Interviewer: The target is the DNA-binding transcriptional regulator YhcF (GntR family) from Actinomycetes, with this sequence: MLDIVIDSDSSVPPFEQLRRRIVELVRDGELIAGTKLPTVRGMAETLGIAPNTVAKTYRELEQLGVLETRGRAGTFIADSGDPTRSLAQQATIEYVASARVLGMSDEEIIEFVEAALRA

The starting minibinder is: SLEIMREVARRDDALAAKARREFDPEQARWIIIDIDSDLYDAKTPEAKLAVVKSDEGYVEKLIKAQQ

Predicted starting complex, target first:
Amino acid sequence: MLDIVIDSDSSVPPFEQLRRRIVELVRDGELIAGTKLPTVRGMAETLGIAPNTVAKTYRELEQLGVLETRGRAGTFIADSGDPTRSLAQQATIEYVASARVLGMSDEEIIEFVEAALRA
Amino acid sequence: SLEIMREVARRDDALAAKARREFDPEQARWIIIDIDSDLYDAKTPEAKLAVVKSDEGYVEKLIKAQQ
Repeated sequence: MLDIVIDSDSSVPPFEQLRRRIVELVRDGELIAGTKLPTVRGMAETLGIAPNTVAKTYRELEQLGVLETRGRAGTFIADSGDPTRSLAQQATIEYVASARVLGMSDEEIIEFVEAALRA
Repeated sequence: SLEIMREVARRDDALAAKARREFDPEQARWIIIDIDSDLYDAKTPEAKLAVVKSDEGYVEKLIKAQQ
């Protein structure tokens, strides 16, 4: 059913690989709203990774609005599960925070974004 | 039967309490979600008893893995 493979040789941590793959499946229409996800135990067993890694991933996806719990029935893809806007907002917050640590002014922060758009 | 369902309820309550004691709140929450989902999906009292016993073993493995 779910086409998820974790590459233990990748420099990308397993939790990030799993998060990215689930978001990809949602965006591509492979995981539609209302689809039931495996239990944390079941997903971890299938992928050969630690259950807490899956739990942390599910927590993050829940916070992004990608998945939701439905009482005792389990965990499902949320009705508006595409996290593009939320991920874009978070990336922007992180950029601004990093830029401020480097001593960039608000004007420089904007200028760098504009230059990046032209690249 | 009613006796099996009472045992299932007792084991479920004890297992949830154990998860809350042994794990941080986030991890415990997801363990409890799993247990509830397994019980929800099991259709008969006998199946419910089997899955809660399986979940007891799983939680024991998780506790052991922390040590």

Designer: All the structures and effects described here come from a prediction model, not from measurement, and real binding may differ.

Interviewer: The first round takes binder serine 54 to asparagine. What happens?

Designer: Predicted affinity decreases. Asn54 keeps serine's hydrogen bond to target Arg41, but binder Ser37 loses its bond to target Lys36, and binder Tyr58 comes away from target Pro51. The larger side chain may shift how the binder sits.

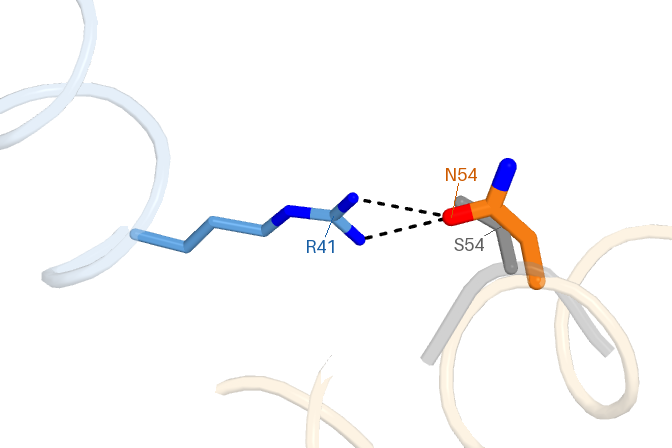
Binder serine 54 to asparagine beside target Arg41, with the old side chain gray, the new one orange and target residues blue. In every panel, a dashed line is a polar contact in that particular model; the description keeps to bonds found in a majority of the models.

Interviewer: What about binder leucine 39 to isoleucine?

Designer: Predicted binding is reduced. Neither residue makes steady contact with the target, yet binder Ser54 and Tyr58 lose touch with target Arg41 and Pro51, respectively. Isoleucine branches close to the backbone and may alter how the binder's helices pack.

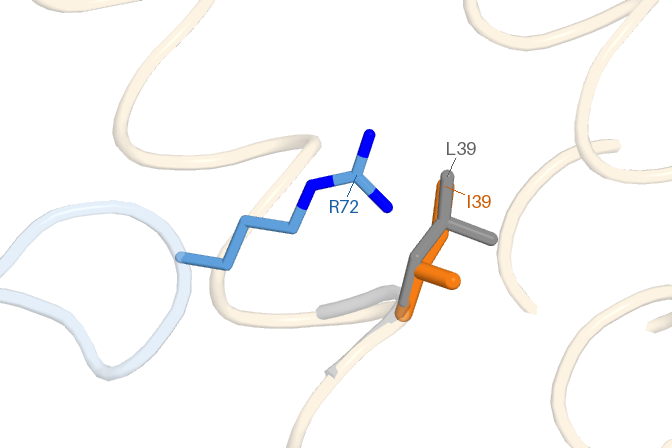
Binder leucine 39 to isoleucine, with target Arg72.

Interviewer: And binder aspartate 41 to glutamate?

Designer: The replacement is predicted to be deleterious. Both acids form a salt bridge with target Lys36, so the contacts don't explain it. Perhaps the longer chain is harder to hold in place.

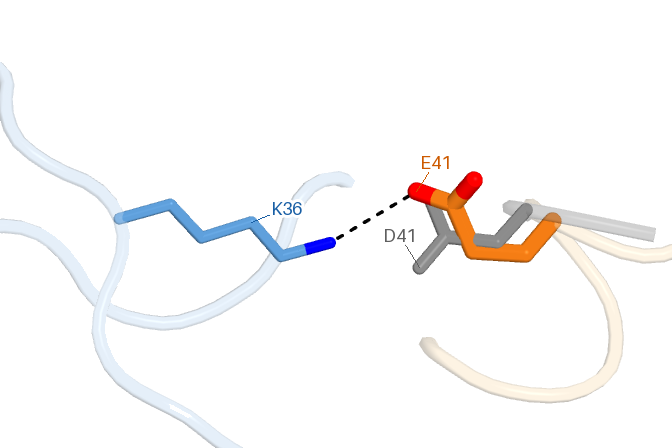
Binder aspartate 41 to glutamate, with target Lys36.

Interviewer: How does binder glutamate 26 to tyrosine fare?

Designer: Predicted affinity decreases sharply. Glu26 lies against target Arg59, whereas the tyrosine variant cannot be placed on the target with confidence. An acid may suit that positive neighbor better than a bulky ring does.

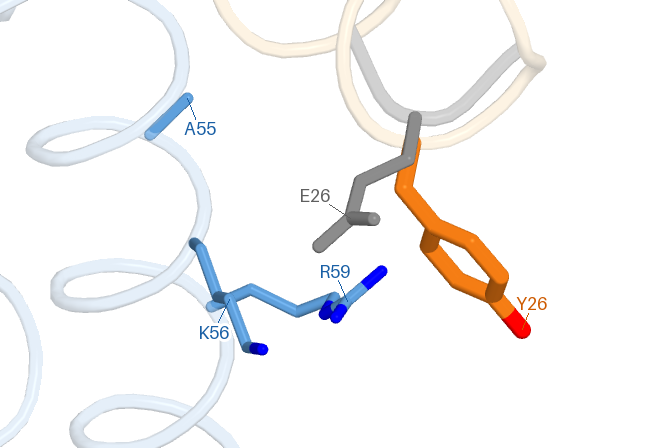
Binder glutamate 26 to tyrosine, with target Ala55, Lys56 and Arg59.

Interviewer: Suppose the binder's serine 54 goes to glycine?

Designer: Predicted binding is greatly reduced. The hydrogen bond to target Arg41 gives way to a glancing contact, and binder Tyr58 and Leu62 both leave target Pro51. Glycine has no hydroxyl and may also loosen the third helix. With asparagine also falling short, this spot seems to need something both small and polar.

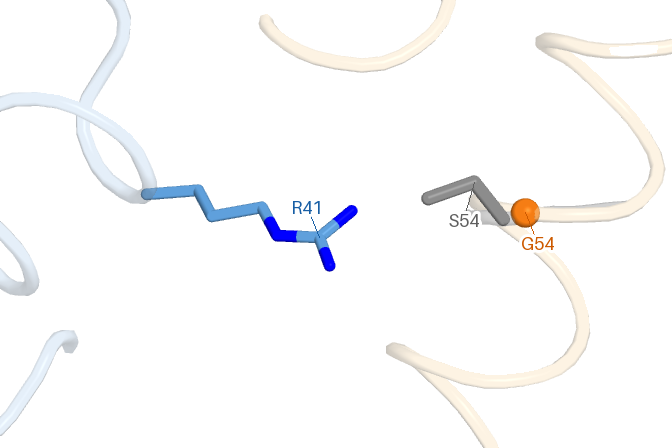
Binder serine 54 to glycine, with target Arg41.

Interviewer: What does binder lysine 61 to glutamate do?

Designer: Predicted affinity increases, and this design becomes the baseline. Neither side chain holds a steady target contact, so the cause is uncertain. The charge reversal might suit a target surface carrying several arginines and lysines, or it might steady the binder itself.

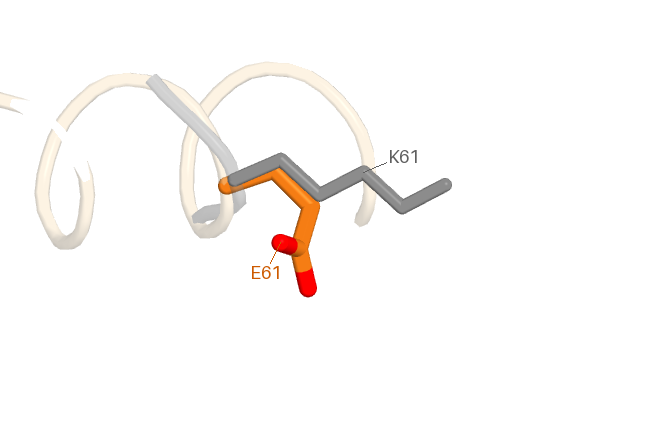
Binder lysine 61 to glutamate, with no target residue close enough to be drawn.

Interviewer: Next door in the binder, what about leucine 62 to valine?

Designer: That is predicted to be strongly deleterious. Leu62 rests on the nonpolar ring of target Pro51, while valine only grazes it. Valine is hydrophobic too, but probably too short to fill the gap.

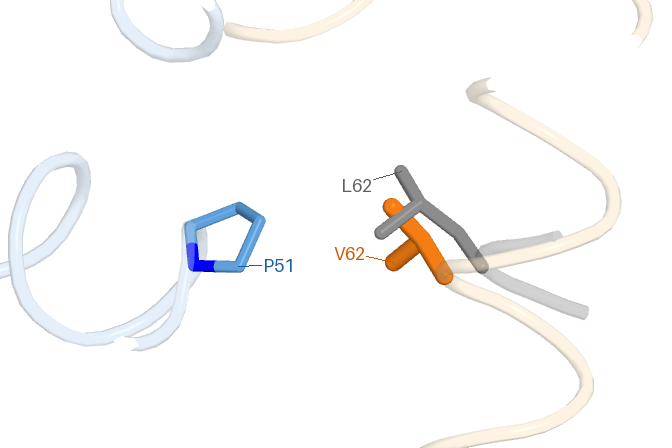
Binder leucine 62 to valine, with target Pro51.

Interviewer: How about binder arginine 29 to isoleucine?

Designer: Predicted affinity decreases steeply. Arg29 forms a salt bridge with target Glu62, which isoleucine cannot do. The model finds no reliable arrangement for this complex, so I can't say what else changes.

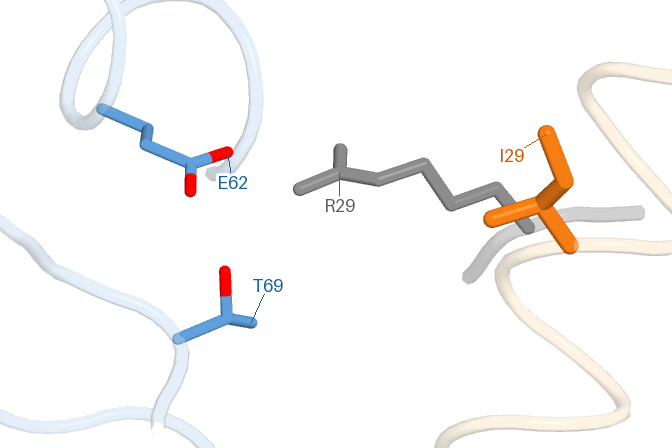
Binder arginine 29 to isoleucine, with target Glu62 and Thr69.

Interviewer: And binder aspartate 34 to tyrosine?

Designer: Predicted binding is severely reduced. Asp34 nestles against target Thr39 and Val40 and hydrogen bonds to the backbone of target Val40 and Arg41, at the start of a helix. Exposed backbone NH groups at such sites suit a small acid. Tyrosine probably cannot fit or bond the same way, and the binder's placement becomes uncertain.

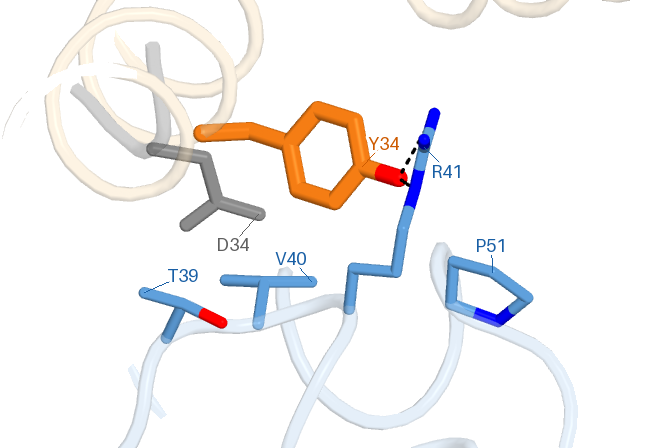
Binder aspartate 34 to tyrosine, with target Thr39, Val40, Arg41 and Pro51.

Interviewer: What comes of binder isoleucine 33 to threonine?

Designer: It is predicted to be highly deleterious. Both residues only brush target Thr69 and Thr75, but with threonine, binder Trp30 loses its contact with target Thr69. Ile33 sits a helical turn from that tryptophan and may support it with nonpolar bulk.

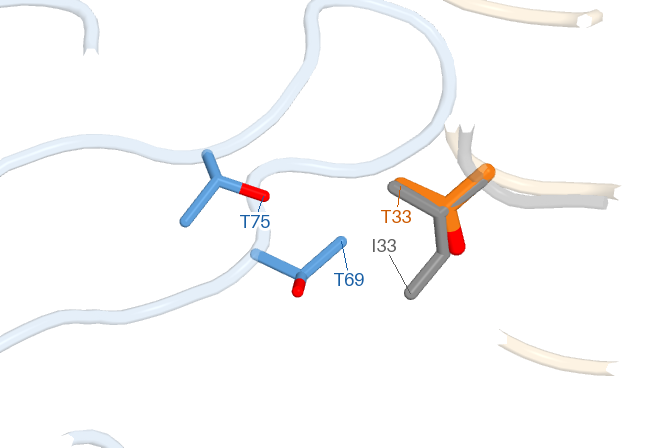
Binder isoleucine 33 to threonine, with target Thr69 and Thr75.

Interviewer: What does binder glutamate 26 to tyrosine do now that the baseline carries Glu61?

Designer: Again, predicted affinity decreases sharply. Glu26 touches target Arg59, though it also lies near the like-charged target Glu62. This time tyrosine settles against target Ala55, Lys56 and Arg59 and hydrogen bonds to the backbone of the first two. Those added contacts don't account for the outcome, so the lost attraction to the arginine may matter more.

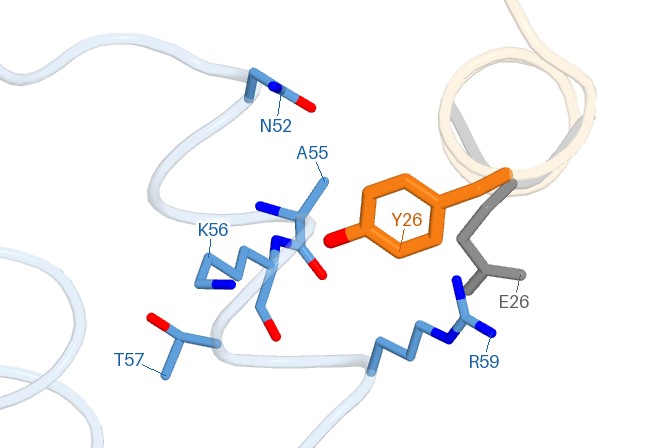
Binder glutamate 26 to tyrosine, with target Asn52, Ala55, Lys56, Thr57 and Arg59.

Interviewer: And binder aspartate 55 to tyrosine?

Designer: Predicted binding is improved, so Tyr55 joins Glu61 in the baseline. The salt bridge to target Arg41 is exchanged for packing against the same residue. An aromatic ring can lie along arginine's flat, charged end, which may be worth more here than an ion pair competing with water.

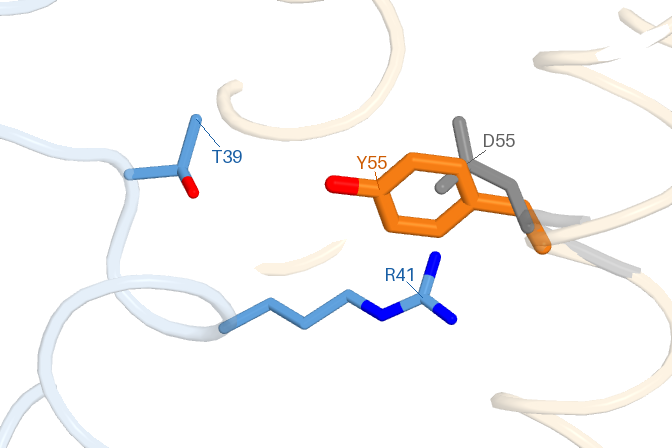
Binder aspartate 55 to tyrosine, with target Thr39 and Arg41.

Interviewer: What happens with binder arginine 29 to leucine?

Designer: Predicted affinity decreases. The salt bridge to target Glu62 disappears, leucine finds no lasting partner, and binder Trp30 slips off target Thr69. Binder Glu26 is no longer close to the like charge of target Glu62, but that apparently doesn't compensate.

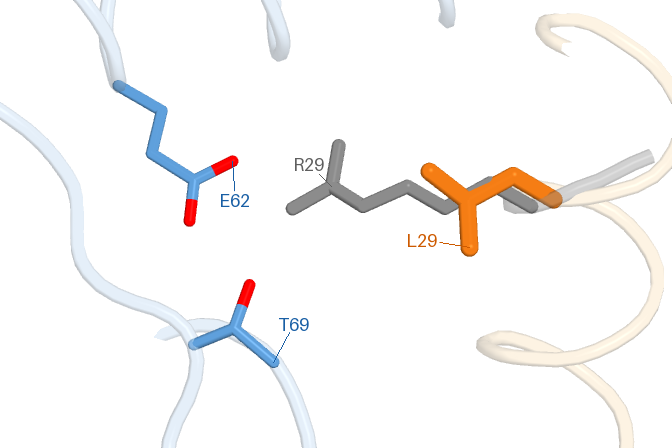
Binder arginine 29 to leucine, with target Glu62 and Thr69.

Interviewer: And a ring at that binder position, arginine 29 to phenylalanine?

Designer: This too is predicted to be deleterious. Phenylalanine forms no stable target contact in place of the salt bridge, and binder Glu26 again ends up away from target Glu62. All three nonpolar replacements fall short, which suggests that the positive charge matters.

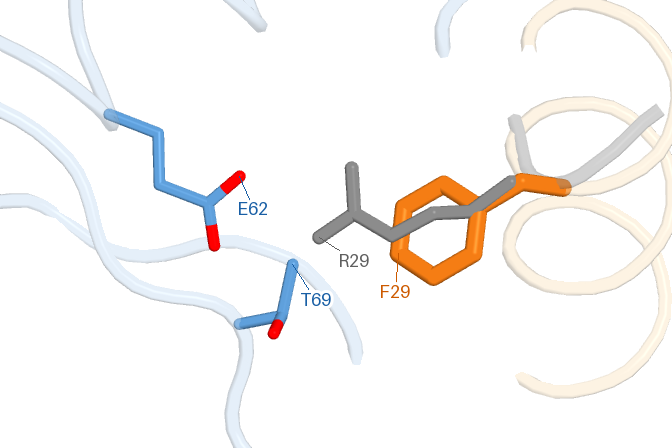
Binder arginine 29 to phenylalanine, with target Glu62 and Thr69.

Interviewer: How does binder serine 37 to aspartate turn out?

Designer: Predicted binding is essentially unchanged, and the baseline keeps serine. The hydrogen bond to target Lys36 becomes a salt bridge, and aspartate also touches target Thr39 and Gly74. The cost of stripping water from a charged group may cancel those gains.

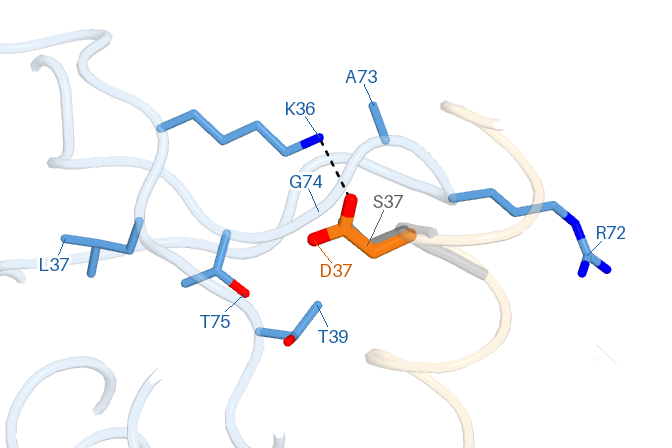
Binder serine 37 to aspartate, with target Lys36, Leu37, Thr39 and Arg72 through Thr75.

Interviewer: What about binder serine 37 to leucine?

Designer: Predicted affinity decreases drastically, and the complex has no dependable geometry. Leucine cannot hydrogen bond to target Lys36 and may crowd the site. Since serine and aspartate are both tolerated, a short polar side chain seems to be what fits.

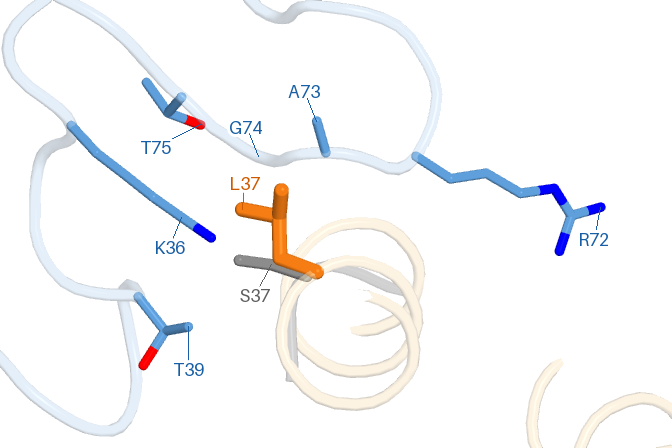
Binder serine 37 to leucine, laid onto the earlier design's pose, with target Lys36, Thr39 and Arg72 through Thr75.

Interviewer: And binder tyrosine 40 to histidine?

Designer: The replacement is predicted to be neutral, so tyrosine stays. Tyr40 lies against target Arg72 and Ala73, while histidine keeps only the alanine. That suggests the ring's contact with the arginine contributes little.

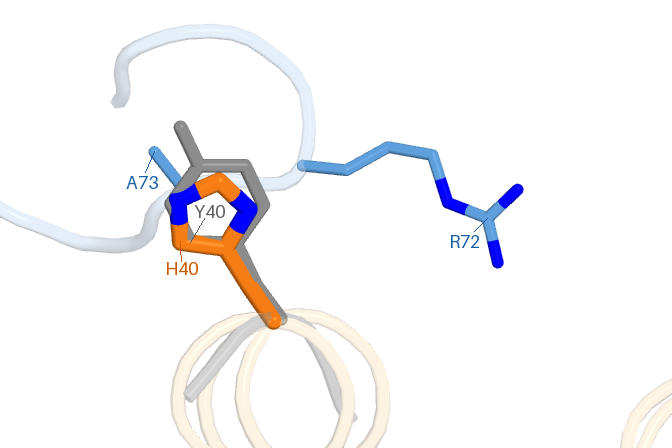
Binder tyrosine 40 to histidine, with target Arg72 and Ala73.

Interviewer: What is the effect of binder aspartate 34 to glutamate?

Designer: Predicted binding is greatly reduced, with no trustworthy placement of the binder. The charge is the same, but an extra carbon probably pushes the acid out of register with the backbone of target Val40 and Arg41. As with tyrosine, a larger side chain seems not to fit.

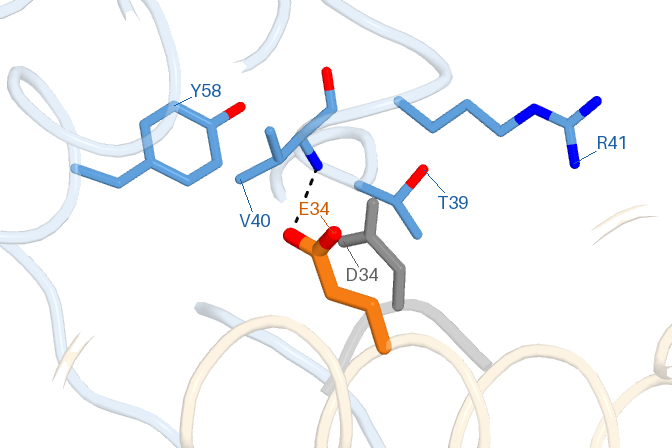
Binder aspartate 34 to glutamate, with target Thr39, Val40, Arg41 and Tyr58.

Interviewer: Which design comes out best overall?

Designer: The one carrying lysine 61 to glutamate and aspartate 55 to tyrosine. Its predicted binding is greatly improved over the start, and its interface is modelled with confidence. Its sequence is: SLEIMREVARRDDALAAKARREFDPEQARWIIIDIDSDLYDAKTPEAKLAVVKSYEGYVEELIKAQQ

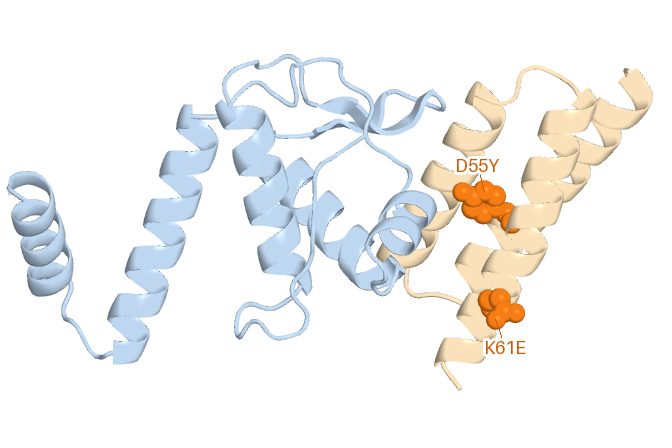
The whole final complex, with the target pale blue, the binder pale orange and the side chains that differ from the start as orange spheres.

Interviewer: So what does this target want from a binder?

Designer: On the binder's second helix, the predictions favor aspartate at 34 for the backbone of target Val40 and Arg41, arginine at 29 for target Glu62, and glutamate at 26 beside target Arg59. Binder Trp30, never itself replaced, covers target Val40, Ala55, Tyr58, Thr69 and Thr75. Binder Ile33 appears to support it and also rests on target Thr69 in the final design. Facing target Lys36, the binder does best with a short polar residue at 37 and aspartate at 41, while position 40 accepts tyrosine or histidine.

On the third helix, they favor serine at 54 and tyrosine at 55 against target Arg41, alongside binder Tyr58, and leucine at 62 to reach target Pro51. Away from direct contact, they prefer leucine at 39 and glutamate at 61.

In the binder, the predictions argue against lengthening the acids at 34 and 41, putting nonpolar residues at 29 or 37, placing tyrosine at 26, and shrinking the side chains at 33, 54 or 62. Keeping a charge or adding contacts does not ensure better predicted binding when the length and shape don't suit the site.